The binder covers a largely helical patch of an AraC family ligand binding domain-containing protein from Aeromonas. Leucines, an alanine and a glycine give this surface a nonpolar middle, with acidic residues and serines alongside and in the adjoining loop.

Target sequence, possibly one domain of the full protein: MQGVPVTFTHQHDRADFRALPGQPATELYRAHIQHHIFDPHSHEGFGLGVIECGAERFRYRGSQLLAGPGSLVLMNPDELHTGEAACEQGWRYRMLYLPAERLEAISGERGWYFAEAVRSDPRTAPVLQAALDALWHCDSELAADGLLLSVCETLRPHARALAAPREAAHPLGRAIDYMQAYFPR

Starting design, a 67-residue minibinder: MTEAEIRQAVRDILDLPNIASQLIAFADLYERSDGRSREIMASEVRKNAADHLPPLLRERLLRYIER

This is the structural model for those sequences.
């Protein structure tokens, strides 16, 4: 598990965890937290998620951030952060944790980076939430690959990423970008 | 379903607008299918794989049907 608990001392704090079919390093987390306070921690992979209800407050890079409903949570590998309820009802959320190399393999792009850990995006949030819910109930490795690709495509506007390395610079850059996207190994 | 209907369903899946949708729909049909229908689906994927599938789609489908 990516350093997040599934067992809590407070009876109203709940979480579930699931590994994707055939990809044990890629994990889904869903939780409703009212009382638990997450001490400073980080994840070895990306943490990508959405706030469904309530509000979370957390510290990130020396700043305090607030994430309410319709917020995306976009954590790069090894970034230290905290977490606590920002309202009496706490917050309910879903996260996808996956290694950087898995994200690169699915997307065909390298060097993914999210400049902002919280983005209010009420158009994208329901789409991401639906994809994460579908992944939660998914028993097929192929369907999971498709859903992960759709997560990558959904979040791409919030990220910086580079195409896979090219053999040579070429005037037909669009054709080279196509080849890079379709020939990962 | 008849063999012809299974092959057409695979071709219809491959006409979906993006790779993510293609993978999801193929998985759904494949998981619902019996062994004979799966063999026919795999045959249709192999028939199309050589020339006209995007490499990402081809790689994922071939890996899946061959495991």
């Amino acid at each position: 598990m990516q350093g997040v608990p599934v067992t809590f001392t407070h009876q109203h704090d709940r979480a579930d965890f699931r590994a994707l079919p055939g990809q044990p390093a890629t994990e889904l987390y869903r939780a409703h937290i009212q009382h638990h306070i997450f001490d400073p921690h980080s994840h070895e992979g990306f943490g990508l998620g959405v706030i469904e209800c309530g509000a979370e407050r957390f510290r990130y890079r020396g700043s305090q951030l607030l994430a309410g409903p319709g917020s995306l949570v976009l954590m790069n590998p090894d970034e230290l952060h905290t977490g606590e309820a920002a309202c009496e009802q706490g917050w309910r959320y879903r996260m996808l944790y996956l290694p950087a190399e898995r994200l690169e393999a699915i997307s065909g792009e390298r060097g993914w980076y999210f400049a902002e850990a919280v983005r209010s995006d009420p158009r994208t949030a329901p789409v991401l939430q639906a994809a994460l819910d579908a992944l939660w109930h998914c028993d097929s490795e192929l369907a999971a690959d498709g859903l992960l690709l759709s997560v990558c495509e959904t979040l791409r506007p919030h990220a910086r990423a580079l195409a896979a390395p090219r053999e040579a610079a070429h005037p037909l850059g669009r054709a080279i970008d196509y080849m890079q996207a379709y020939f990962p190994r | 379903m008849t063999e012809a209907e299974i092959r057409q369903a695979v071709r219809d899946i491959l006409d979906l607008p993006n790779i993510a949708s293609q993978l999801i729909a193929f998985a759904d049909l494949y998981e619902r299918s019996d062994g004979r229908s799966r063999e026919i689906m795999a045959s249709e994927v192999r028939k199309n794989a050589a020339d006209h599938l995007p490499p990402l789609l081809r790689e994922r489908l071939l890996r899946y049907i061959e495991r």

None of these binders has been made or assayed, so every structure and binding effect here is a computed prediction. The starting design meets the target mainly through helices 2 and 4. Each step applies script-chosen substitutions to the baseline, meaning the best design so far.

## Step 1: P54A/L61T/R67Y

Binder L61, in helix 4, rests against target L142, and the terminal R67 forms a salt bridge with target E141. P54, in a binder loop, has no lasting contact. Note on P54A/L61T/R67Y: predicted affinity for the target falls sharply.

The variant cannot be placed reliably on the target. A smaller, more polar residue at 61 and the lost charge at 67 are both plausible causes. The starting design remains the baseline.

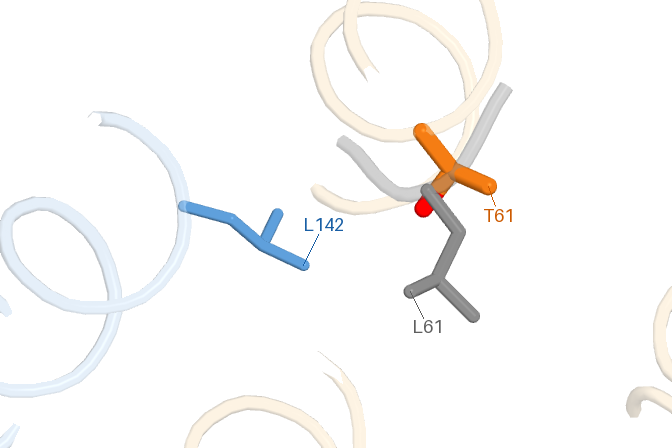
L61T beside target L142, with the old side chain gray, the new one orange and the target's residues blue. Each close-up shows one of several predicted models, with close polar atoms joined by dashes; the text follows the consensus of the predictions, so the two can differ.

## Step 2: L56M/R60V

In binder helix 4, L56 grazes target I106 and L149, while R60 lies against target D145 in a salt bridge, close to the like charge of target R102. Upon L56M/R60V, the complex is predicted to form less readily.

No dependable binding arrangement emerges, and the pair is dropped. Valine lacks arginine's reach and charge and suits a helix less well, which may be the cost, although the two substitutions are not separated.

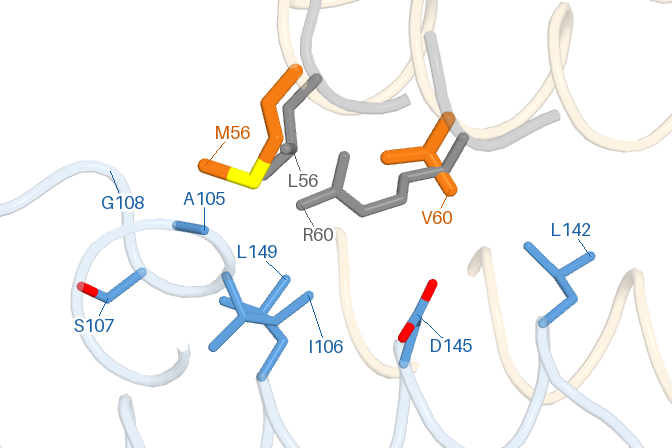
R60V and L56M among target residues including I106, L142, D145 and L149.

## Step 3: I24V/F26P/R67M

From binder helix 2, I24 covers target G146 and L147, and F26 leans on target L142. Binder R67 pairs with target E141. In the presence of I24V/F26P/R67M, modelled binding appears greatly diminished.

The new contacts are uncertain. Proline lacks the amide hydrogen needed within a helix, so it may distort helix 2, and the other substitutions remove some bulk and a charge. The baseline stands.

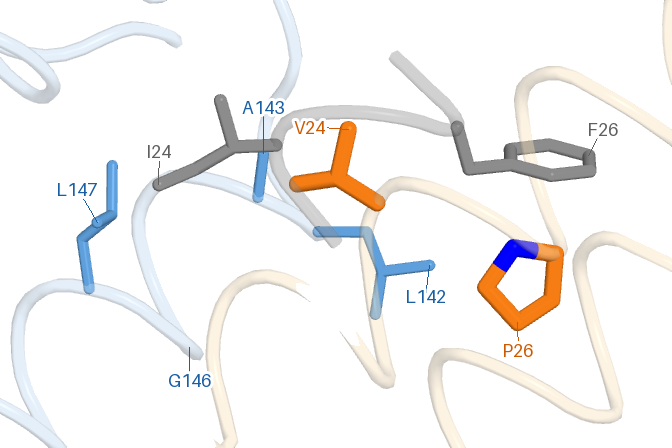
I24V and F26P with target L142, A143, G146 and L147.

## Step 4: A27L/L61F/Y64F

All three original binder residues touch target L142. A27 also meets target A143, and Y64 hydrogen-bonds to target S140. Note on A27L/L61F/Y64F: computed affinity is much weaker.

The binder finds no convincing position, and the set is discarded. Crowding is a reasonable inference, since positions 27 and 61 both grow around the same target leucine.

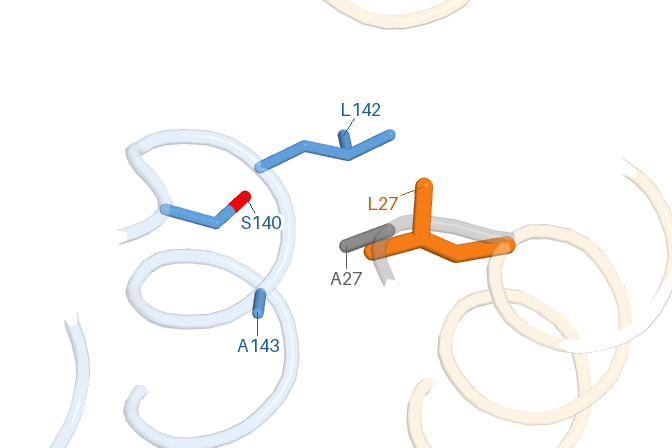
A27L with target S140, L142 and A143.

## Step 5: L23M/A27G/Y64F

Binder L23, in helix 2, lies across target L142, D145 and G146. A27 sits against target L142 and A143, and Y64 reaches target S140 and L142. Upon L23M/A27G/Y64F, the complex is expected to form more readily, and all three substitutions enter the baseline.

The binder shifts, and G27 makes a backbone hydrogen bond to target S140. M23 keeps the leucine's partners, while F64 stays on target L142 without the hydroxyl's hydrogen bond. Glycine may let helix 2 approach the target loop, with flexible methionine accommodating the move, but the gain belongs to the set as a whole.

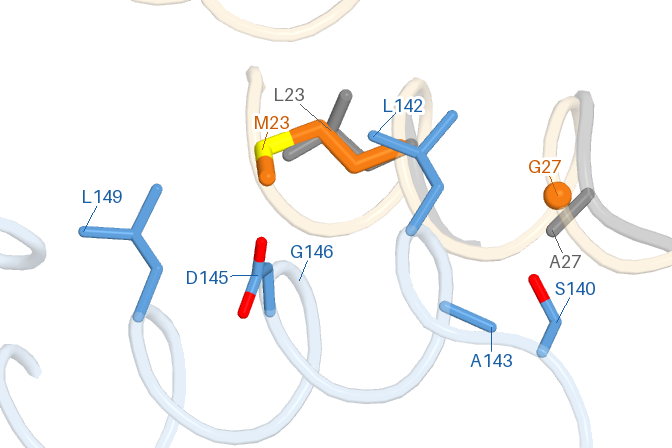
L23M and A27G with target residues including S140, L142, A143, D145 and G146.

## Step 6: F26L/D28N

The ring of binder F26 rests on target L142, and nearby D28 only brushes target S140 and A143. In the presence of F26L/D28N, predicted binding appears diminished.

L26 makes only faint contact with target L142, while N28 keeps the aspartate's light contacts. The binder moves, bringing F64 against target E141. Poorer coverage of the target leucine by the smaller residue at 26 is the likelier cause. The baseline is unchanged.

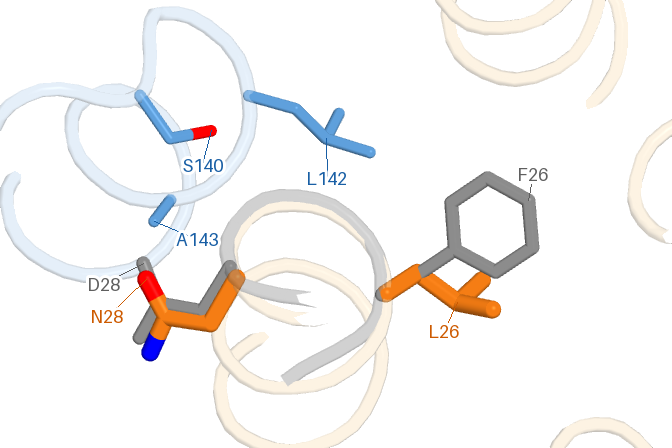
D28N and F26L with target S140, L142 and A143.

## Step 7: R60M/L61M/R67E

In the current baseline, R60 skims target I106, L142 and D145, and L61 lightly meets target L142. R67 retains its salt bridge to target E141. Note on R60M/L61M/R67E: predicted affinity drops steeply.

There is no trustworthy bound structure, and nothing is kept. Removing two arginines and adding a glutamate probably suits this acidic surface poorly, especially where binder E67 would face target E141.

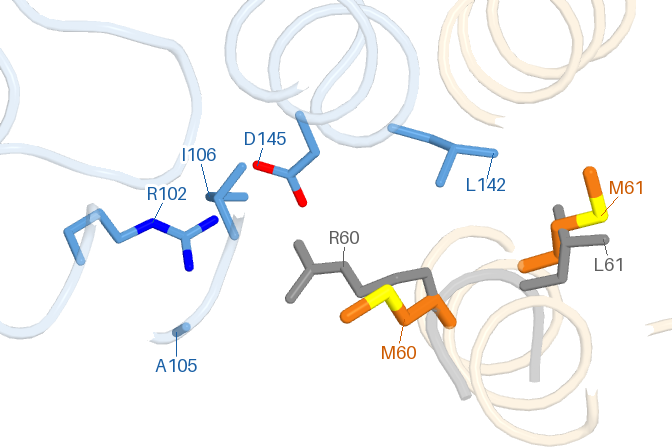
R60M and L61M with target R102, A105, I106, L142 and D145.

## Step 8: M23I/N48H

Binder M23 spans target L142, D145 and G146, whereas N48, in helix 3, has no regular partner on the target. Upon M23I/N48H, the modelled complex forms far less readily.

I23 reaches target L142 and G146 but misses D145, and H48 makes no lasting contact. Elsewhere, binder I19 loses target L149 while binder E31 gains target S140. Isoleucine branches next to the backbone and may fit this shallow spot less well than a long, flexible chain, though an indirect effect of N48H remains possible. Neither is retained.

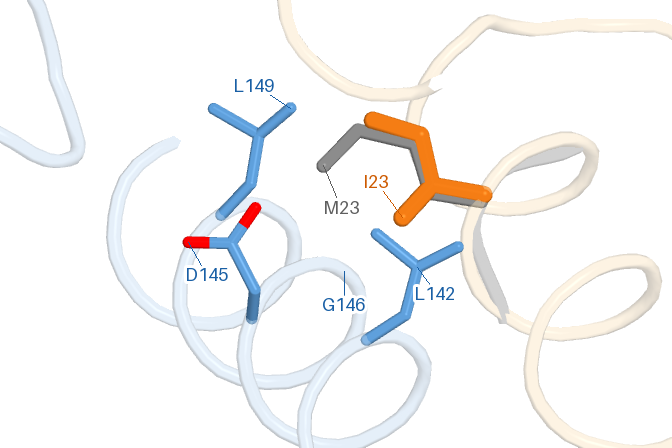
M23I with target L142, D145, G146 and L149.

## Step 9: I24W/F26Y/R60H

Binder I24 fits against target A143, G146 and L147, and F26 against target L142. R60 lightly touches target I106, L142 and D145. In the presence of I24W/F26Y/R60H, computed binding appears severely diminished.

The variant's placement is unresolved. Tryptophan may be too large for the close approach between the helices, and histidine is shorter than arginine and mostly uncharged. The added hydroxyl at 26 cannot be judged separately. The baseline holds.

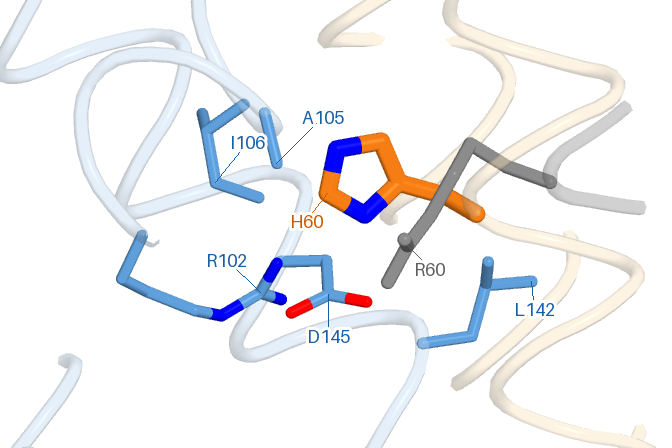
R60H with target R102, A105, I106, L142 and D145.

## Step 10: G27L/D28E/L56F

Binder G27 holds the backbone hydrogen bond to target S140. D28 grazes target S140 and A143, and L56 just reaches target L149. Note on G27L/D28E/L56F: expected affinity is far lower.

No reliable complex results, so the set is dropped. As in step 4, leucine at 27 accompanies a large loss, suggesting that a bulky side chain there pushes helix 2 away from the target loop.

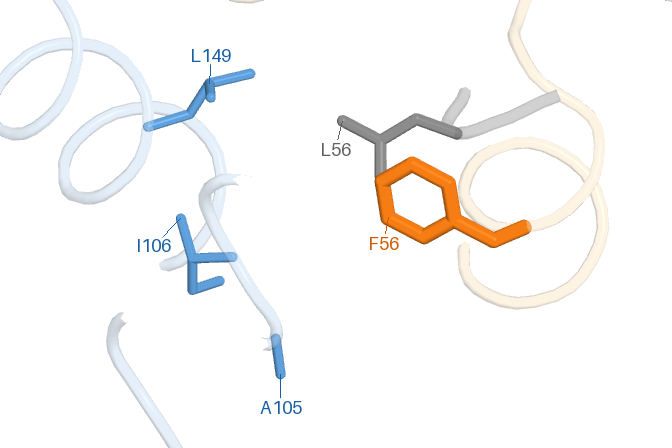
L56F with target A105, I106 and L149.

## Step 11: M23L/F64Y

Binder M23 contacts target L142, D145 and G146, and F64 contacts target L142. Both return to their starting identities while G27 stays. Upon M23L/F64Y, the complex is predicted to form less readily.

Y64 recovers its hydrogen bond to target S140, but L23 lacks the contact with target D145. M23 and F64 therefore help as a pair when G27 is present, perhaps through methionine's longer reach, and both remain in the baseline.

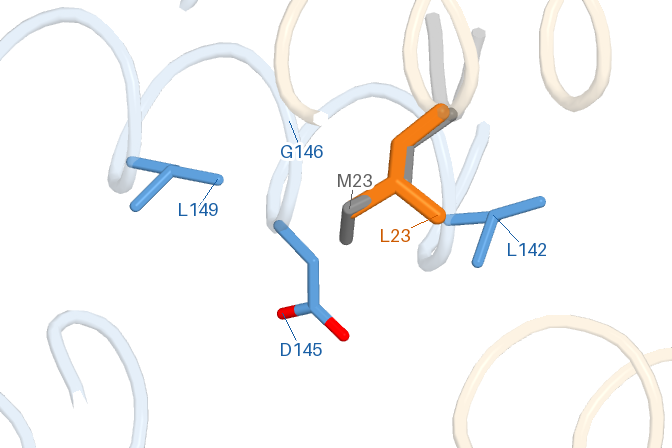
M23L with target L142, D145, G146 and L149.

## Step 12: Q22E/D28N/P54I

Neither binder Q22, in helix 2, nor the loop residue P54 has a persistent target contact. D28 brushes target S140 and A143. In the presence of Q22E/D28N/P54I, predicted binding appears enhanced, and this variant becomes the baseline.

The binder repositions, and N28 adds a faint contact with target C138, while E22 and I54 still have no stable partners. These contacts do not explain the gain. D28N also appears in the weaker variant of step 6, so it cannot simply be given the credit.

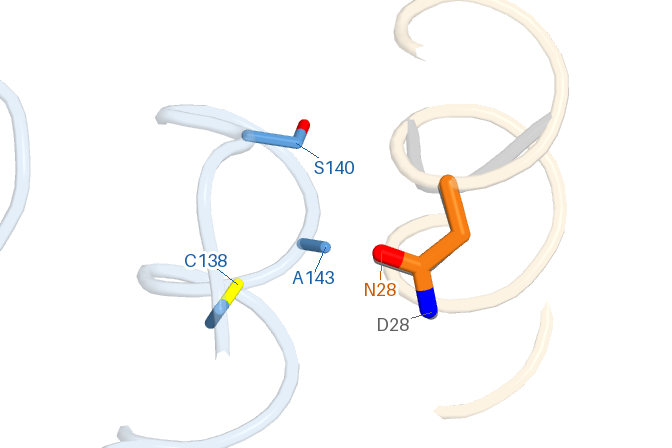
D28N with target C138, S140 and A143.

## Step 13: M23L/G27A

Binder M23 lies over target L142, D145 and G146, and G27, one helical turn along, has its backbone hydrogen bond to target S140. Note on M23L/G27A: modelled affinity weakens greatly.

The binder shifts. A27 presses against target L142 and A143 without the hydrogen bond, L23 misses target D145, and binder E31 loses its contact with target D139. Together with step 11, this suggests that even a methyl group at 27 hinders the approach to the loop. The baseline keeps M23 and G27.

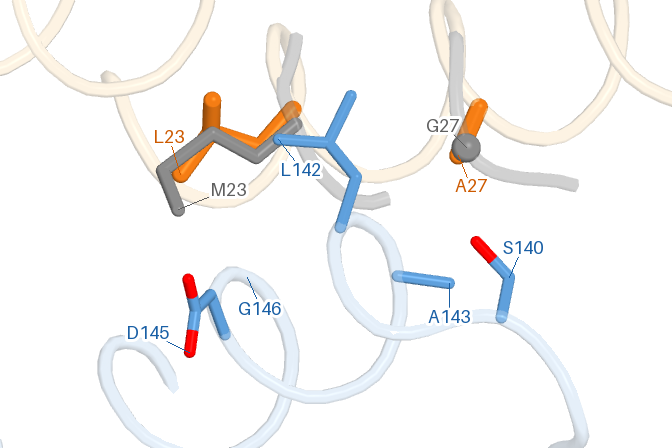
M23L and G27A with target S140, L142, A143, D145 and G146.

## Step 14: A20Q/G27I

Two small residues of binder helix 2 change: A20, which nestles against target L149 and S150, and G27, which hydrogen-bonds to target S140. Upon A20Q/G27I, the computed complex forms much less readily.

The variant has no well-defined binding position and is set aside. Isoleucine fits the pattern of bulk being poorly tolerated at 27, and glutamine may add crowding two turns earlier.

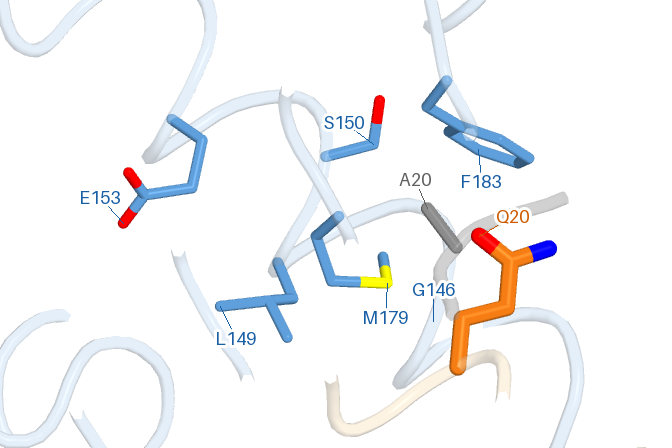
A20Q with target residues including G146, L149, S150 and E153.

## Step 15: E31L/I54M

Binder E31, in helix 2, lies against target loop residues D139 and S140, while I54 has no consistent contact. In the presence of E31L/I54M, predicted binding appears strongly diminished.

New contacts cannot be assigned with confidence. Leucine may be a poor match for this polar loop, but E31 has no salt bridge or hydrogen bond to the target to lose, so the size of the drop is unexplained. The baseline stays.

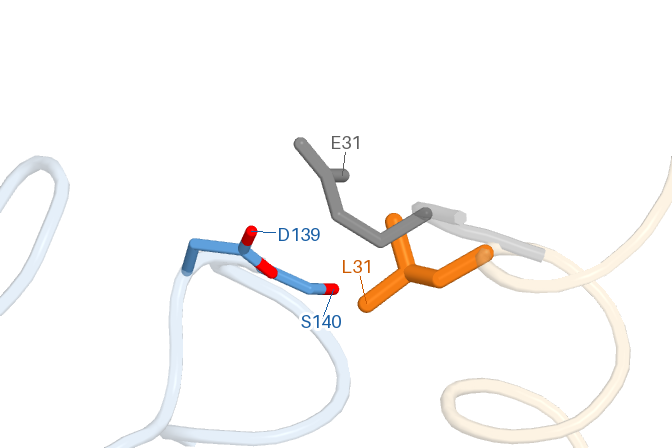
E31L with target D139 and S140.

## Step 16: N28A/R63E

Binder N28 skims target C138, S140 and A143, and R63, in helix 4, rests on target Y182. Note on N28A/R63E: predicted affinity weakens.

The binder moves, A28 no longer reaches target C138, and E63 has no lasting contact. Arginine generally suits an aromatic neighbor better than glutamate does, so losing target Y182 may contribute, as may the shorter side chain at 28. Neither substitution is carried forward.

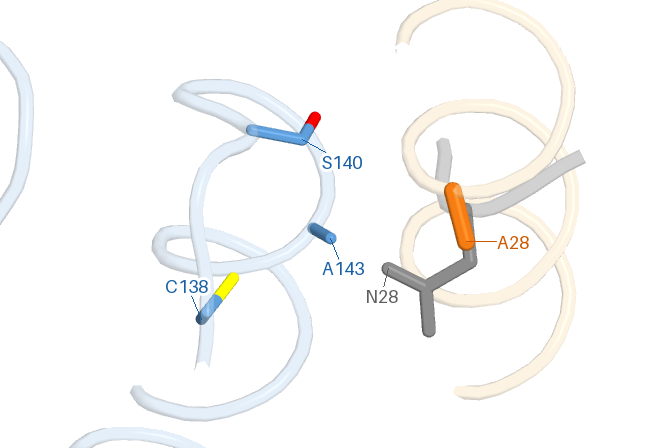
N28A with target C138, S140 and A143.

## Step 17: L56M/E59D

In this baseline's helix 4, L56 has no stable target contact and E59 only grazes target F183. Upon L56M/E59D, the complex is expected to form more readily, and both substitutions join the baseline.

M56 reaches target P171, while D59 has no regular partner. As the binder resettles, R60 comes against target L142 and A20 gives up target S150. The new nonpolar contact of methionine with proline may help, although E59D could also drive the shift. The result makes R60V the likelier culprit in step 2, allowing for the different baseline.

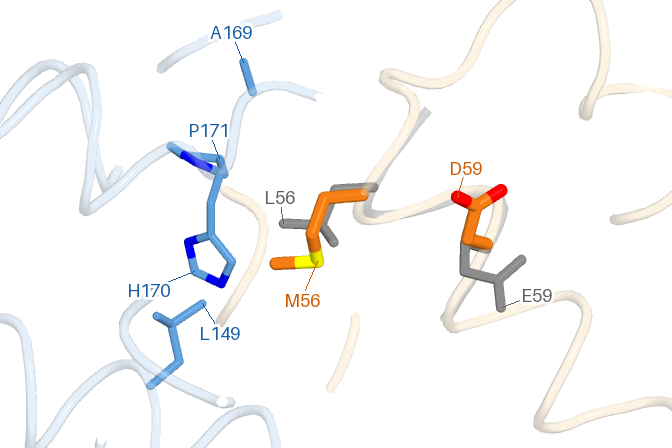
L56M and E59D with target L149, A169, H170 and P171.

## Step 18: N18T/S37A/K47F

N18, in a binder loop, brushes target F183. S37 and K47, in helix 3, have no persistent contacts. In the presence of N18T/S37A/K47F, modelled binding appears essentially unaffected.

None of the new residues engages the target steadily. The binder shifts so that A20 regains target S150, and R60 trades its contact with target L142 and salt bridge with target D145 for a hydrogen bond to the backbone of target I106. These gains and losses may roughly cancel. The baseline is retained.

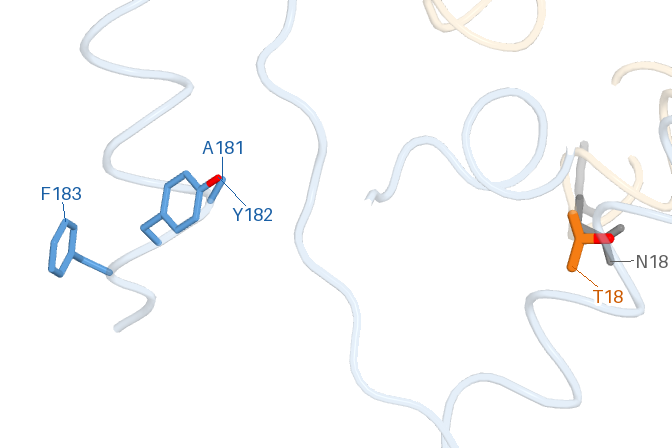
N18T with target A181, Y182 and F183.

## Resulting design

The best design is the baseline from step 17, carrying Q22E/L23M/A27G/D28N/P54I/L56M/E59D/Y64F. Its predicted binding is far better than that of the starting design, and its interface is modelled with confidence.

Final sequence: MTEAEIRQAVRDILDLPNIASEMIAFGNLYERSDGRSREIMASEVRKNAADHLIPMLRDRLLRFIER

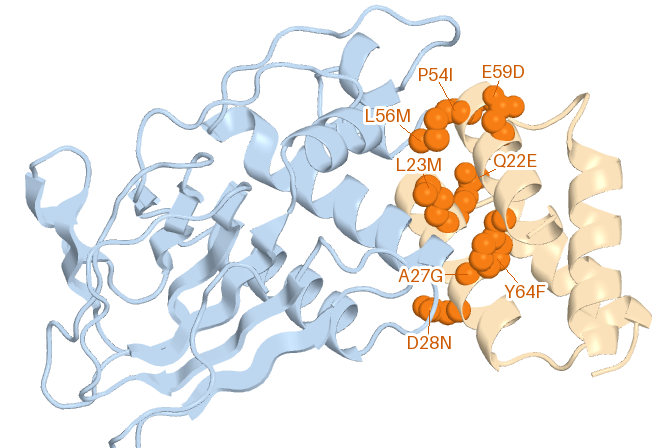
The whole final complex, with the target pale blue, the binder pale orange and the side chains that differ from the start as orange spheres.

## What this target wants

The predictions favor a binder that surrounds target L142 with long or aromatic side chains, here M23, F26, F64 and R60. At binder position 23, methionine also reaches target D145 and G146, and variants that replace it with leucine or isoleucine fare worse.

Along helix 2, they favor a close fit: small A20 on target L149, aliphatic I24 on target G146 and L147, and glycine at 27 for the backbone hydrogen bond to target S140. Polar E31 meets the target loop at D139. Toward the binder's C-terminus, flexible M56 reaches target P171, and R60 and R67 pair with target D145 and E141, respectively.

Features to avoid, by these predictions, are added bulk at binder positions 20, 24 and especially 27, proline within helix 2, leucine at 26 or 31, and loss of the arginines facing the acidic patch. Because every step changes several residues together, these preferences are inferences, best supported where they recur, as at positions 23, 27, 60 and 67.